# Designing an antibody Fv against an AraC family regulator

The target is an AraC family transcriptional regulator from a Bacteroidales bacterium, possibly a single domain of it.

Target sequence: MSQLIKQNTGKSVNEWIEDYVMLEAKALLKSTNMTIQQISDEMNFPSQSFFGKYFKRVKGISPREFKKT

Starting Fv, numbered sequentially along each chain: VH: EVQLVESGPALVKPTQTLTLTCSFSGFSVSSSDAAISWIRQPPGKALEWLALILELSGSDYITYSSSLKTRLTISKDTSKSQVVLTMTNMDPVDTATYYCARIQGYGGPEKIVVQLWGRGTLVTVSS VL: QPVLTQPPSASGTPGQRVTISCSGSSSNSGRYSVSWYQQVPGTAPKLLIYGNSNRPSGVPDRFSGSKSATSASLAISGLQSEDEADYYCAALYFGISIYEVFGGGTKLTVL

Computed backbone of the complex, before any changes:
Amino acid sequence: MSQLIKQNTGKSVNEWIEDYVMLEAKALLKSTNMTIQQISDEMNFPSQSFFGKYFKRVKGISPREFKKT
Amino acid sequence: EVQLVESGPALVKPTQTLTLTCSFSGFSVSSSDAAISWIRQPPGKALEWLALILELSGSDYITYSSSLKTRLTISKDTSKSQVVLTMTNMDPVDTATYYCARIQGYGGPEKIVVQLWGRGTLVTVSS
Amino acid sequence: QPVLTQPPSASGTPGQRVTISCSGSSSNSGRYSVSWYQQVPGTAPKLLIYGNSNRPSGVPDRFSGSKSATSASLAISGLQSEDEADYYCAALYFGISIYEVFGGGTKLTVL
Repeated sequence: MSQLIKQNTGKSVNEWIEDYVMLEAKALLKSTNMTIQQISDEMNFPSQSFFGKYFKRVKGISPREFKKT
Repeated sequence: EVQLVESGPALVKPTQTLTLTCSFSGFSVSSSDAAISWIRQPPGKALEWLALILELSGSDYITYSSSLKTRLTISKDTSKSQVVLTMTNMDPVDTATYYCARIQGYGGPEKIVVQLWGRGTLVTVSS
Repeated sequence: QPVLTQPPSASGTPGQRVTISCSGSSSNSGRYSVSWYQQVPGTAPKLLIYGNSNRPSGVPDRFSGSKSATSASLAISGLQSEDEADYYCAALYFGISIYEVFGGGTKLTVL
């Protein structure tokens, strides 16, 4: 491991990136009229299906359900 | 000790598909530290980012260079500690040294940086 | 995806201070921090600066980085002949999506 990782306060690189990805996805869902397909494309996910499954795994509900809350 | 090694063909004919493998040791692709990118450099020219892959909550997060997105596919094989890049429809302008690299960072997402590079593999595209 | 612009060349004499600029597109919708790489021809790039101004262990303190609102800069003080190399700025952008960008590179000649 490099010395950059030695200064990590308990969060991995991937966990930091996931926090950011989820923050952006939630903002787009709540603050725009973009479709789920448009959000998936804009965020460069491989597909809408991939984005939906990923978001539900992390948040516990689908992107469509989250938008309604 | 963390190491990355690129492997693949040295010569590819125009229109063929290039497959490159990044093999690594000292960390796991399925671990939270297994963020990998691909970069290329044509002879005498600038570095060009191609793709990145990392695991988020058991799923792959993947992005591609916008100009090359339709030609690139990146995947990982955790059982072999490998990341694979495929690039379709090769052309002589794609002649370059191809690098894989590990992404690391501290203290926040904007401090994440490519830190560890493989030594690169030259791919020549010629008829 | 944004573009990072560097001058194609720079030069200095031993002992002098040289700066290399890196400017990004204002159309970038996200935030980023700048890294700098040194590349001796025929070798892989070596990280010099990350997070705008931090030096990894083993990089001399005569290499320094800074960032303003519209640009970033690498400074090399006490220029030495072994500093003759290509220098790239780079960023990992955190906007709507996550991707990397490299500058076009600057060839530094030590006279």

All structures and binding effects here are computed predictions, and none has been tested at the bench.

## The CDR3 loops and CDR-H2

The first variant combines heavy-chain I112V and Q115F with light-chain G95A. In the starting design, our initial reference, Ile112 and Gln115 rest against target Val13 and Leu4 respectively, while Gly95 grazes Tyr20 and Glu24. The variant ranks about level and is set aside. Ala95 makes a backbone hydrogen bond to target Tyr20, but Val112 only brushes Trp16 and Phe115 finds no steady partner, so gains and losses may cancel.

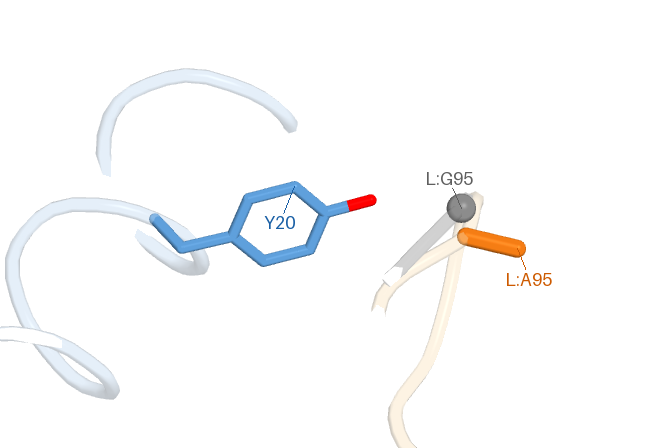
Light-chain G95A beside target Tyr20, with the old side chain gray, the new one orange and target residues blue. Each close-up shows one of several predicted models, with close polar atoms joined by dashes; the discussion ignores those that don't recur across predictions.

Heavy-chain G105L replaces a CDR-H3 glycine that lightly touches target Asn8 and Val13. It is predicted to diminish binding and is dropped. No reliable pose emerges; leucine may be too bulky here.

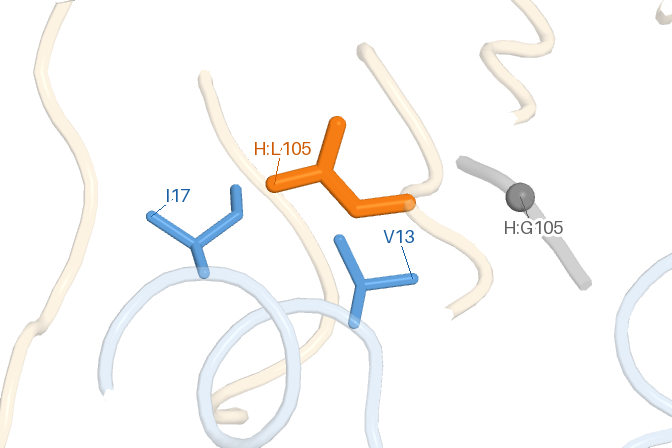
Heavy-chain G105L, laid onto the reference pose, near target Val13 and Ile17.

In CDR-H2, heavy-chain S59Q changes a serine that hydrogen-bonds to target Arg57. The ranking hardly moves, and the reference stays. Gln59 gives up that bond and lies against target Phe50, apparently an even trade.

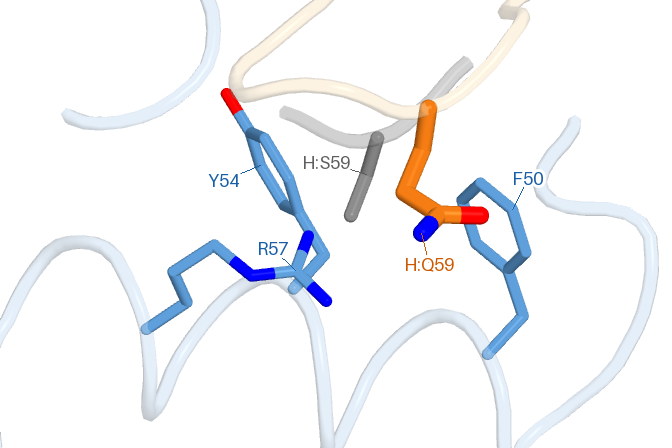
Heavy-chain S59Q with target Phe50, Tyr54 and Arg57.

Next, heavy-chain S57I and G58L accompany light-chain I96N. Ser57 hydrogen-bonds to target Glu18, Gly58 skims Arg57, and Ile96 in CDR-L3 packs against Glu42 and Met43. This variant ranks worse and is discarded. Its placement is uncertain, and a lost hydroxyl, a stiffer loop or reduced hydrophobic contact could each contribute.

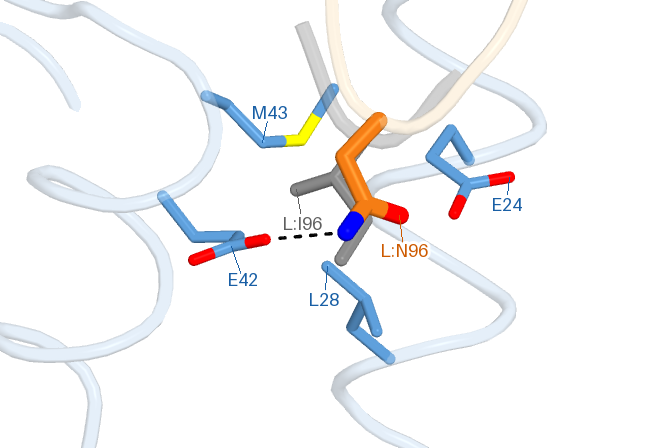
Light-chain I96N with target Glu24, Leu28, Glu42 and Met43.

Heavy-chain G105S returns to the glycine near target Asn8 and Val13. The mutation is predicted to boost binding and enters the reference. Ser105 settles against Val13, and heavy-chain Lys69 gains a hydrogen bond to target Asn44. Taken with the leucine result, this suggests room for a small side chain only.

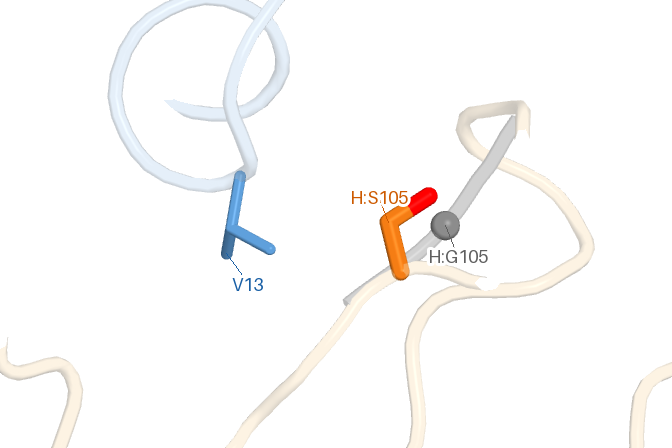
Heavy-chain G105S beside target Val13.

Heavy-chain S59I now joins light-chain I96V and S97L. In the current reference, Ser59 touches target Phe50 and Tyr54 and bonds to Arg57; Ile96 meets Glu42 and Met43, and Ser97 meets Met43 and Asn44. The combination ranks better, and all three mutations carry forward. Ile59 keeps the aromatic contacts without the hydrogen bond, Val96 adds target Glu24, and Leu97 retains the serine's partners. More nonpolar surface against aromatic rings and methionine plausibly helps, though no single mutation can take the credit.

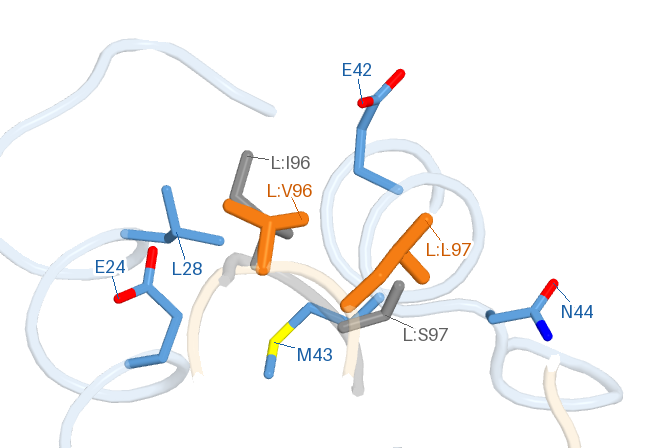
Light-chain I96V and S97L with target Glu24, Leu28, Glu42, Met43 and Asn44.

## Around target Asn14, Ile17 and Met43

Heavy-chain S32N alters a CDR-H1 residue with a backbone hydrogen bond to target Asn14. Predicted binding is essentially unchanged, and serine stays. Asn32 only brushes target Ser12, Val13 and Asn14, so that particular bond seems dispensable.

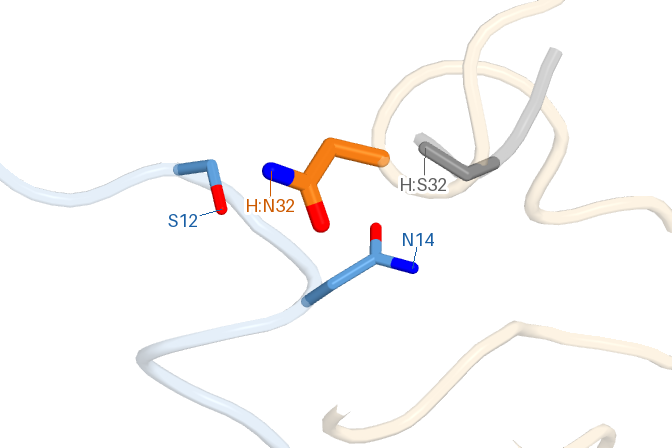
Heavy-chain S32N near target Ser12 and Asn14, with the old binder laid onto the new pose.

Heavy-chain L56N changes a CDR-H2 leucine nestled among target Ile17, Glu18, Val21 and Tyr54. The variant ranks far worse and is rejected. No dependable pose remains. Asparagine is close to leucine in size, but its amide would probably shed water without finding enough partners in this largely nonpolar patch.

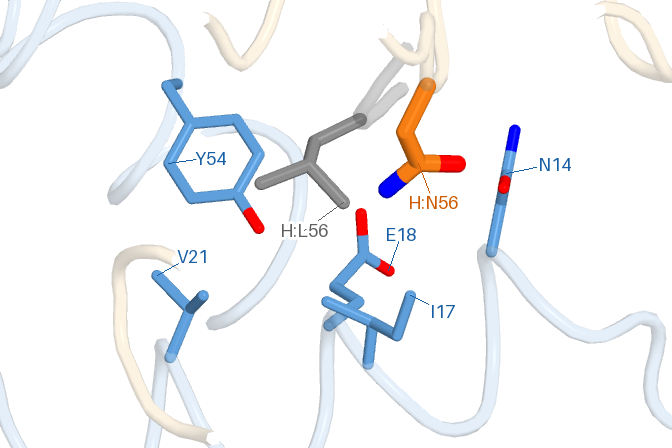
Heavy-chain L56N, laid onto the reference pose, among target Asn14, Ile17, Glu18, Val21 and Tyr54.

Light-chain V96F puts an aromatic ring where valine contacts target Glu24, Glu42 and Met43. It is predicted to diminish binding, so valine remains. Phe96 reaches target Leu28 and keeps Glu42 but leaves Glu24 and Met43, perhaps because the ring is too large to sit where valine does.

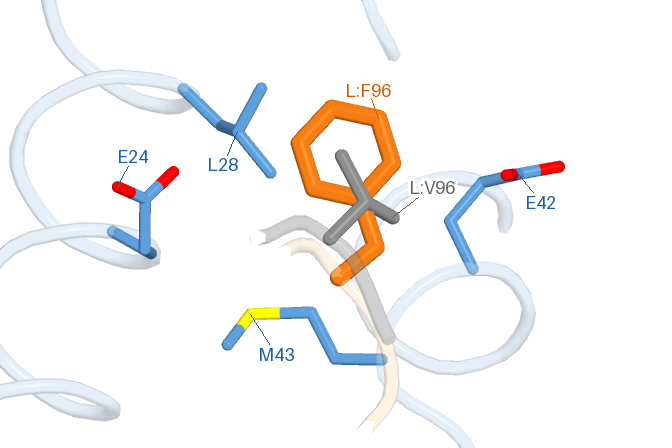
Light-chain V96F with target Glu24, Leu28, Glu42 and Met43.

Heavy-chain A35G and L56I come as a pair. Ala35 grazes target Asn14, while Leu56 occupies the patch formed by Ile17, Glu18, Val21 and Tyr54. The pair is predicted to diminish binding sharply and is not kept. The complex cannot be placed with confidence. Isoleucine branches nearer the backbone than leucine and may fit poorly, but glycine could also loosen CDR-H1.

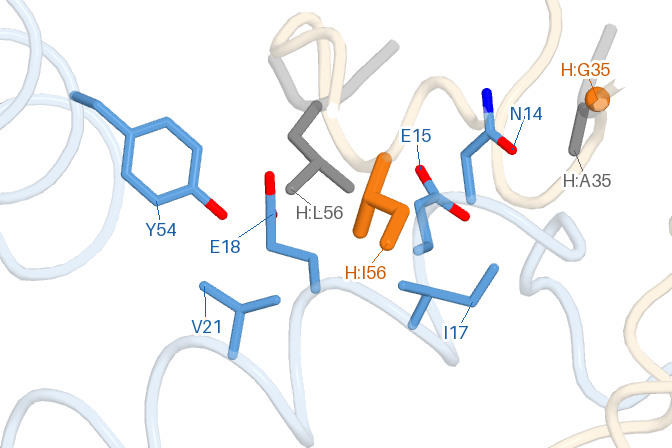
Heavy-chain L56I and A35G, laid onto the reference pose, with target Asn14, Glu15, Ile17, Glu18, Val21 and Tyr54.

## The CDR-H3 tip and the light-chain loops

Heavy-chain Y106T, G108K and P109T rework the tip of CDR-H3. Tyr106 skims target Gln7 and Gly108 skims Trp16, while Pro109 lies against Trp16 and Tyr20, with a backbone hydrogen bond to the latter. This variant ranks worse, leaving the reference in place. Thr106 picks up target Leu4, but Lys108 has only glancing contact with Thr9 and Trp16, and Thr109 with Trp16. Losing proline's rigidity and aromatic packing is one possible cause.

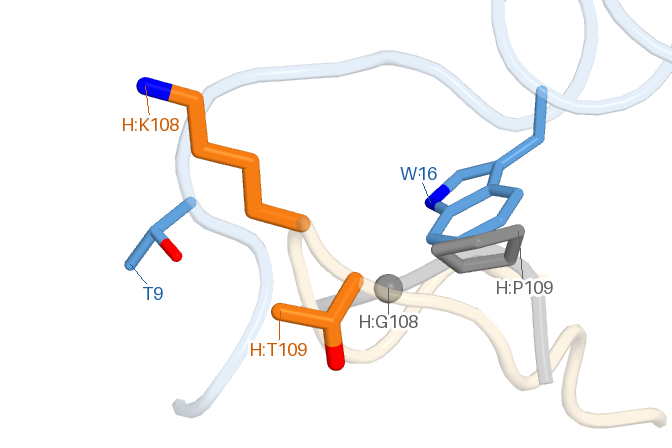
Heavy-chain P109T and G108K near target Thr9 and Trp16, with the old binder laid onto the new pose.

Light-chain V96N, on its own, replaces the valine against target Glu24, Glu42 and Met43. Predicted binding diminishes, and the mutation is dropped. Asn96 touches and hydrogen-bonds to Glu42 but loses the other partners. The new bond apparently cannot repay the lost nonpolar packing.

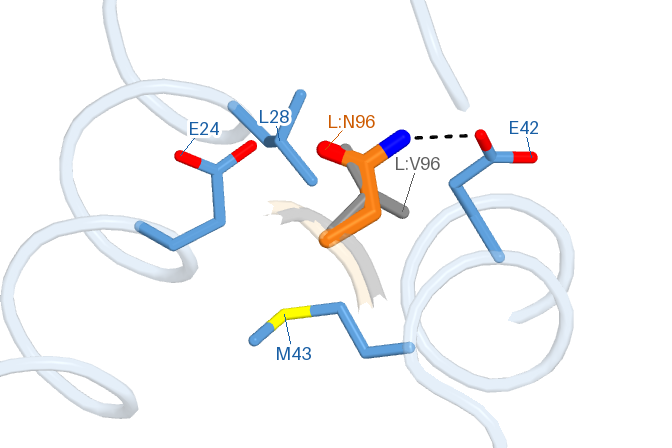
Light-chain V96N with target Glu24, Leu28, Glu42 and Met43.

Heavy-chain Y106F is paired with light-chain E100V. Tyr106 only grazes target Gln7, and Glu100 has no steady target contact. Together they are predicted to boost binding, and both join the reference. Neither new residue holds a target contact. Elsewhere, light-chain Arg31 and Phe94 gain hydrogen bonds to target Tyr20 and Arg31 forms a salt bridge with Glu24, while some packing is lost. The benefit may be indirect, through loop positioning.

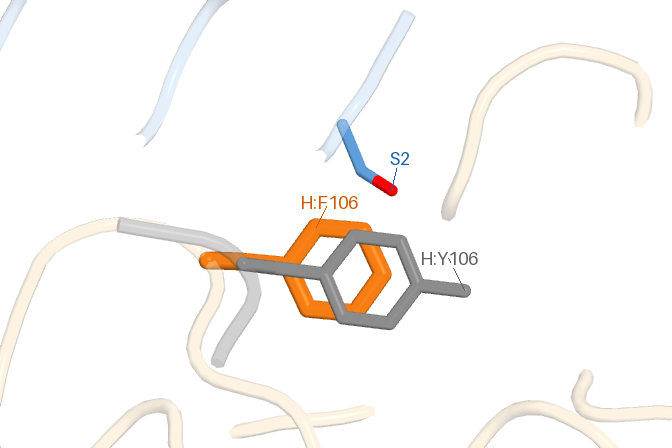
Heavy-chain Y106F near target Ser2.

Light-chain R31I removes that CDR-L1 arginine, with its hydrogen bond to target Tyr20 and salt bridge to Glu24. The variant ranks better and becomes the reference. Ile31 makes no lasting target contact, so the contacts do not explain the gain. Exposed salt bridges can contribute little, since they compete with water and immobilize long side chains.

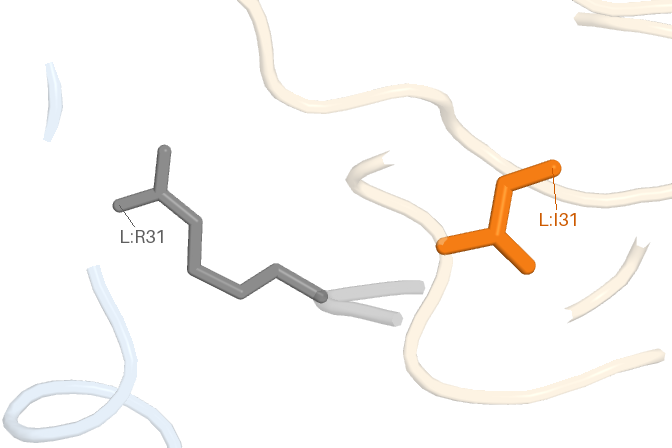
Light-chain R31I, with the old binder laid onto the new pose and no target residue close enough to draw.

Heavy-chain A34V comes with the reversal, light-chain I31R. Ala34 has a backbone hydrogen bond to target Asn14, and Ile31 has no steady partner. The pair ranks worse and is set aside. Val34 only brushes Asn14, while Arg31 rests on target Tyr20 without its earlier salt bridge. Given the preceding variant, arginine probably accounts for some of the decline, though valine may add to it.

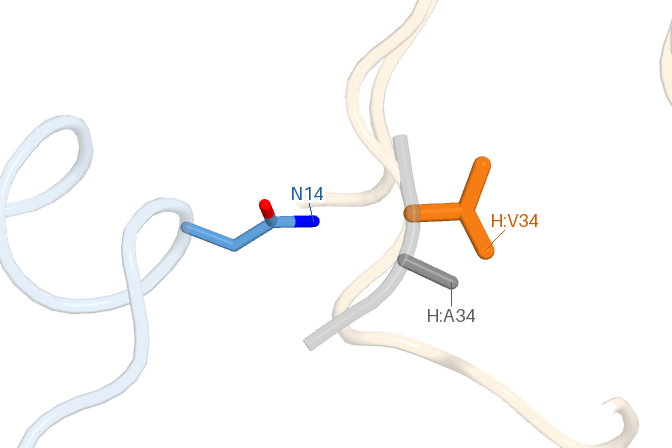
Heavy-chain A34V beside target Asn14.

Light-chain I98V shortens a CDR-L3 side chain touching target Ile17 and Tyr20. It ranks about the same, and isoleucine is retained. Val98 keeps Tyr20 but no longer reaches Ile17, suggesting that the extra reach matters little.

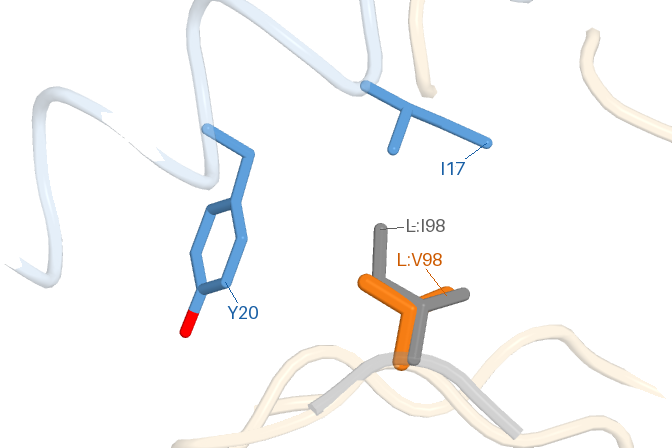
Light-chain I98V with target Ile17 and Tyr20.

Light-chain S33G trims a CDR-L1 serine with no steady target contact. Predicted binding holds level, and the reference stands. Gly33 also stays clear of the target, and a new backbone hydrogen bond from heavy-chain Gly107 to target Trp16 brings no evident benefit.

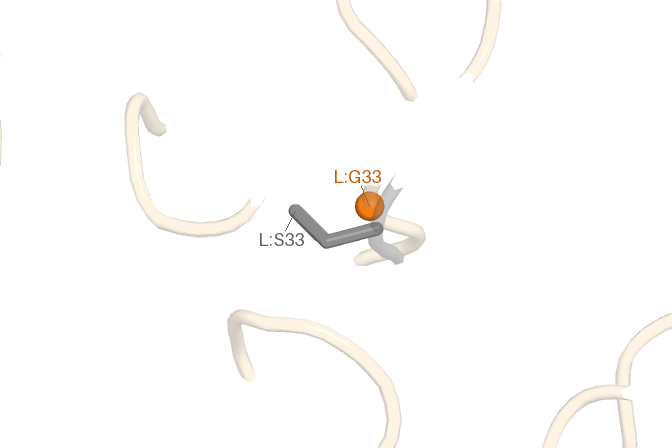
Light-chain S33G, with no target residue close enough to draw.

## The whole interface

The best design carries heavy-chain S59I, G105S and Y106F with light-chain R31I, I96V, S97L and E100V. It ranks far better than the start, and its predicted interface is moderately confident.

Best design: VH: EVQLVESGPALVKPTQTLTLTCSFSGFSVSSSDAAISWIRQPPGKALEWLALILELSGIDYITYSSSLKTRLTISKDTSKSQVVLTMTNMDPVDTATYYCARIQSFGGPEKIVVQLWGRGTLVTVSS VL: QPVLTQPPSASGTPGQRVTISCSGSSSNSGIYSVSWYQQVPGTAPKLLIYGNSNRPSGVPDRFSGSKSATSASLAISGLQSEDEADYYCAALYFGVLIYVVFGGGTKLTVL

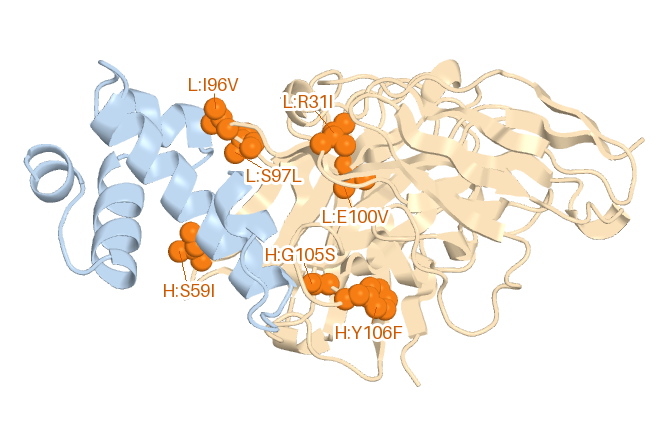
The final complex, with the target pale blue, the binder pale orange and side chains that differ from the start as orange spheres.

The predictions favor well-fitted nonpolar side chains along the target helix that runs through Ile17, Tyr20 and Val21, and on the neighboring patches. Heavy-chain Leu56 appears central, contacting target Ile17, Val21 and Tyr54; both variants that replace it rank far worse. Heavy-chain Ile59 covers target Phe45, Phe50 and Tyr54. Around target Met43, a compact aliphatic residue suits light-chain position 96, with Leu97 alongside. Light-chain Phe94 and Ile98 meet target Tyr20, though valine also serves at 98.

In CDR-H3, the predictions favor a small serine at heavy-chain 105 against target Val13, and the best design retains Pro109 against Trp16. Polar anchoring comes largely from backbone hydrogen bonds, notably from CDR-H1 and CDR-H2 to target Asn14, together with heavy-chain Ser57 bonding to target Glu18.

The predictions argue against asparagine at heavy-chain 56 or light-chain 96, and against bulk such as leucine at heavy-chain 105 or phenylalanine at light-chain 96. They also prefer isoleucine to arginine at light-chain 31, even where arginine forms a salt bridge.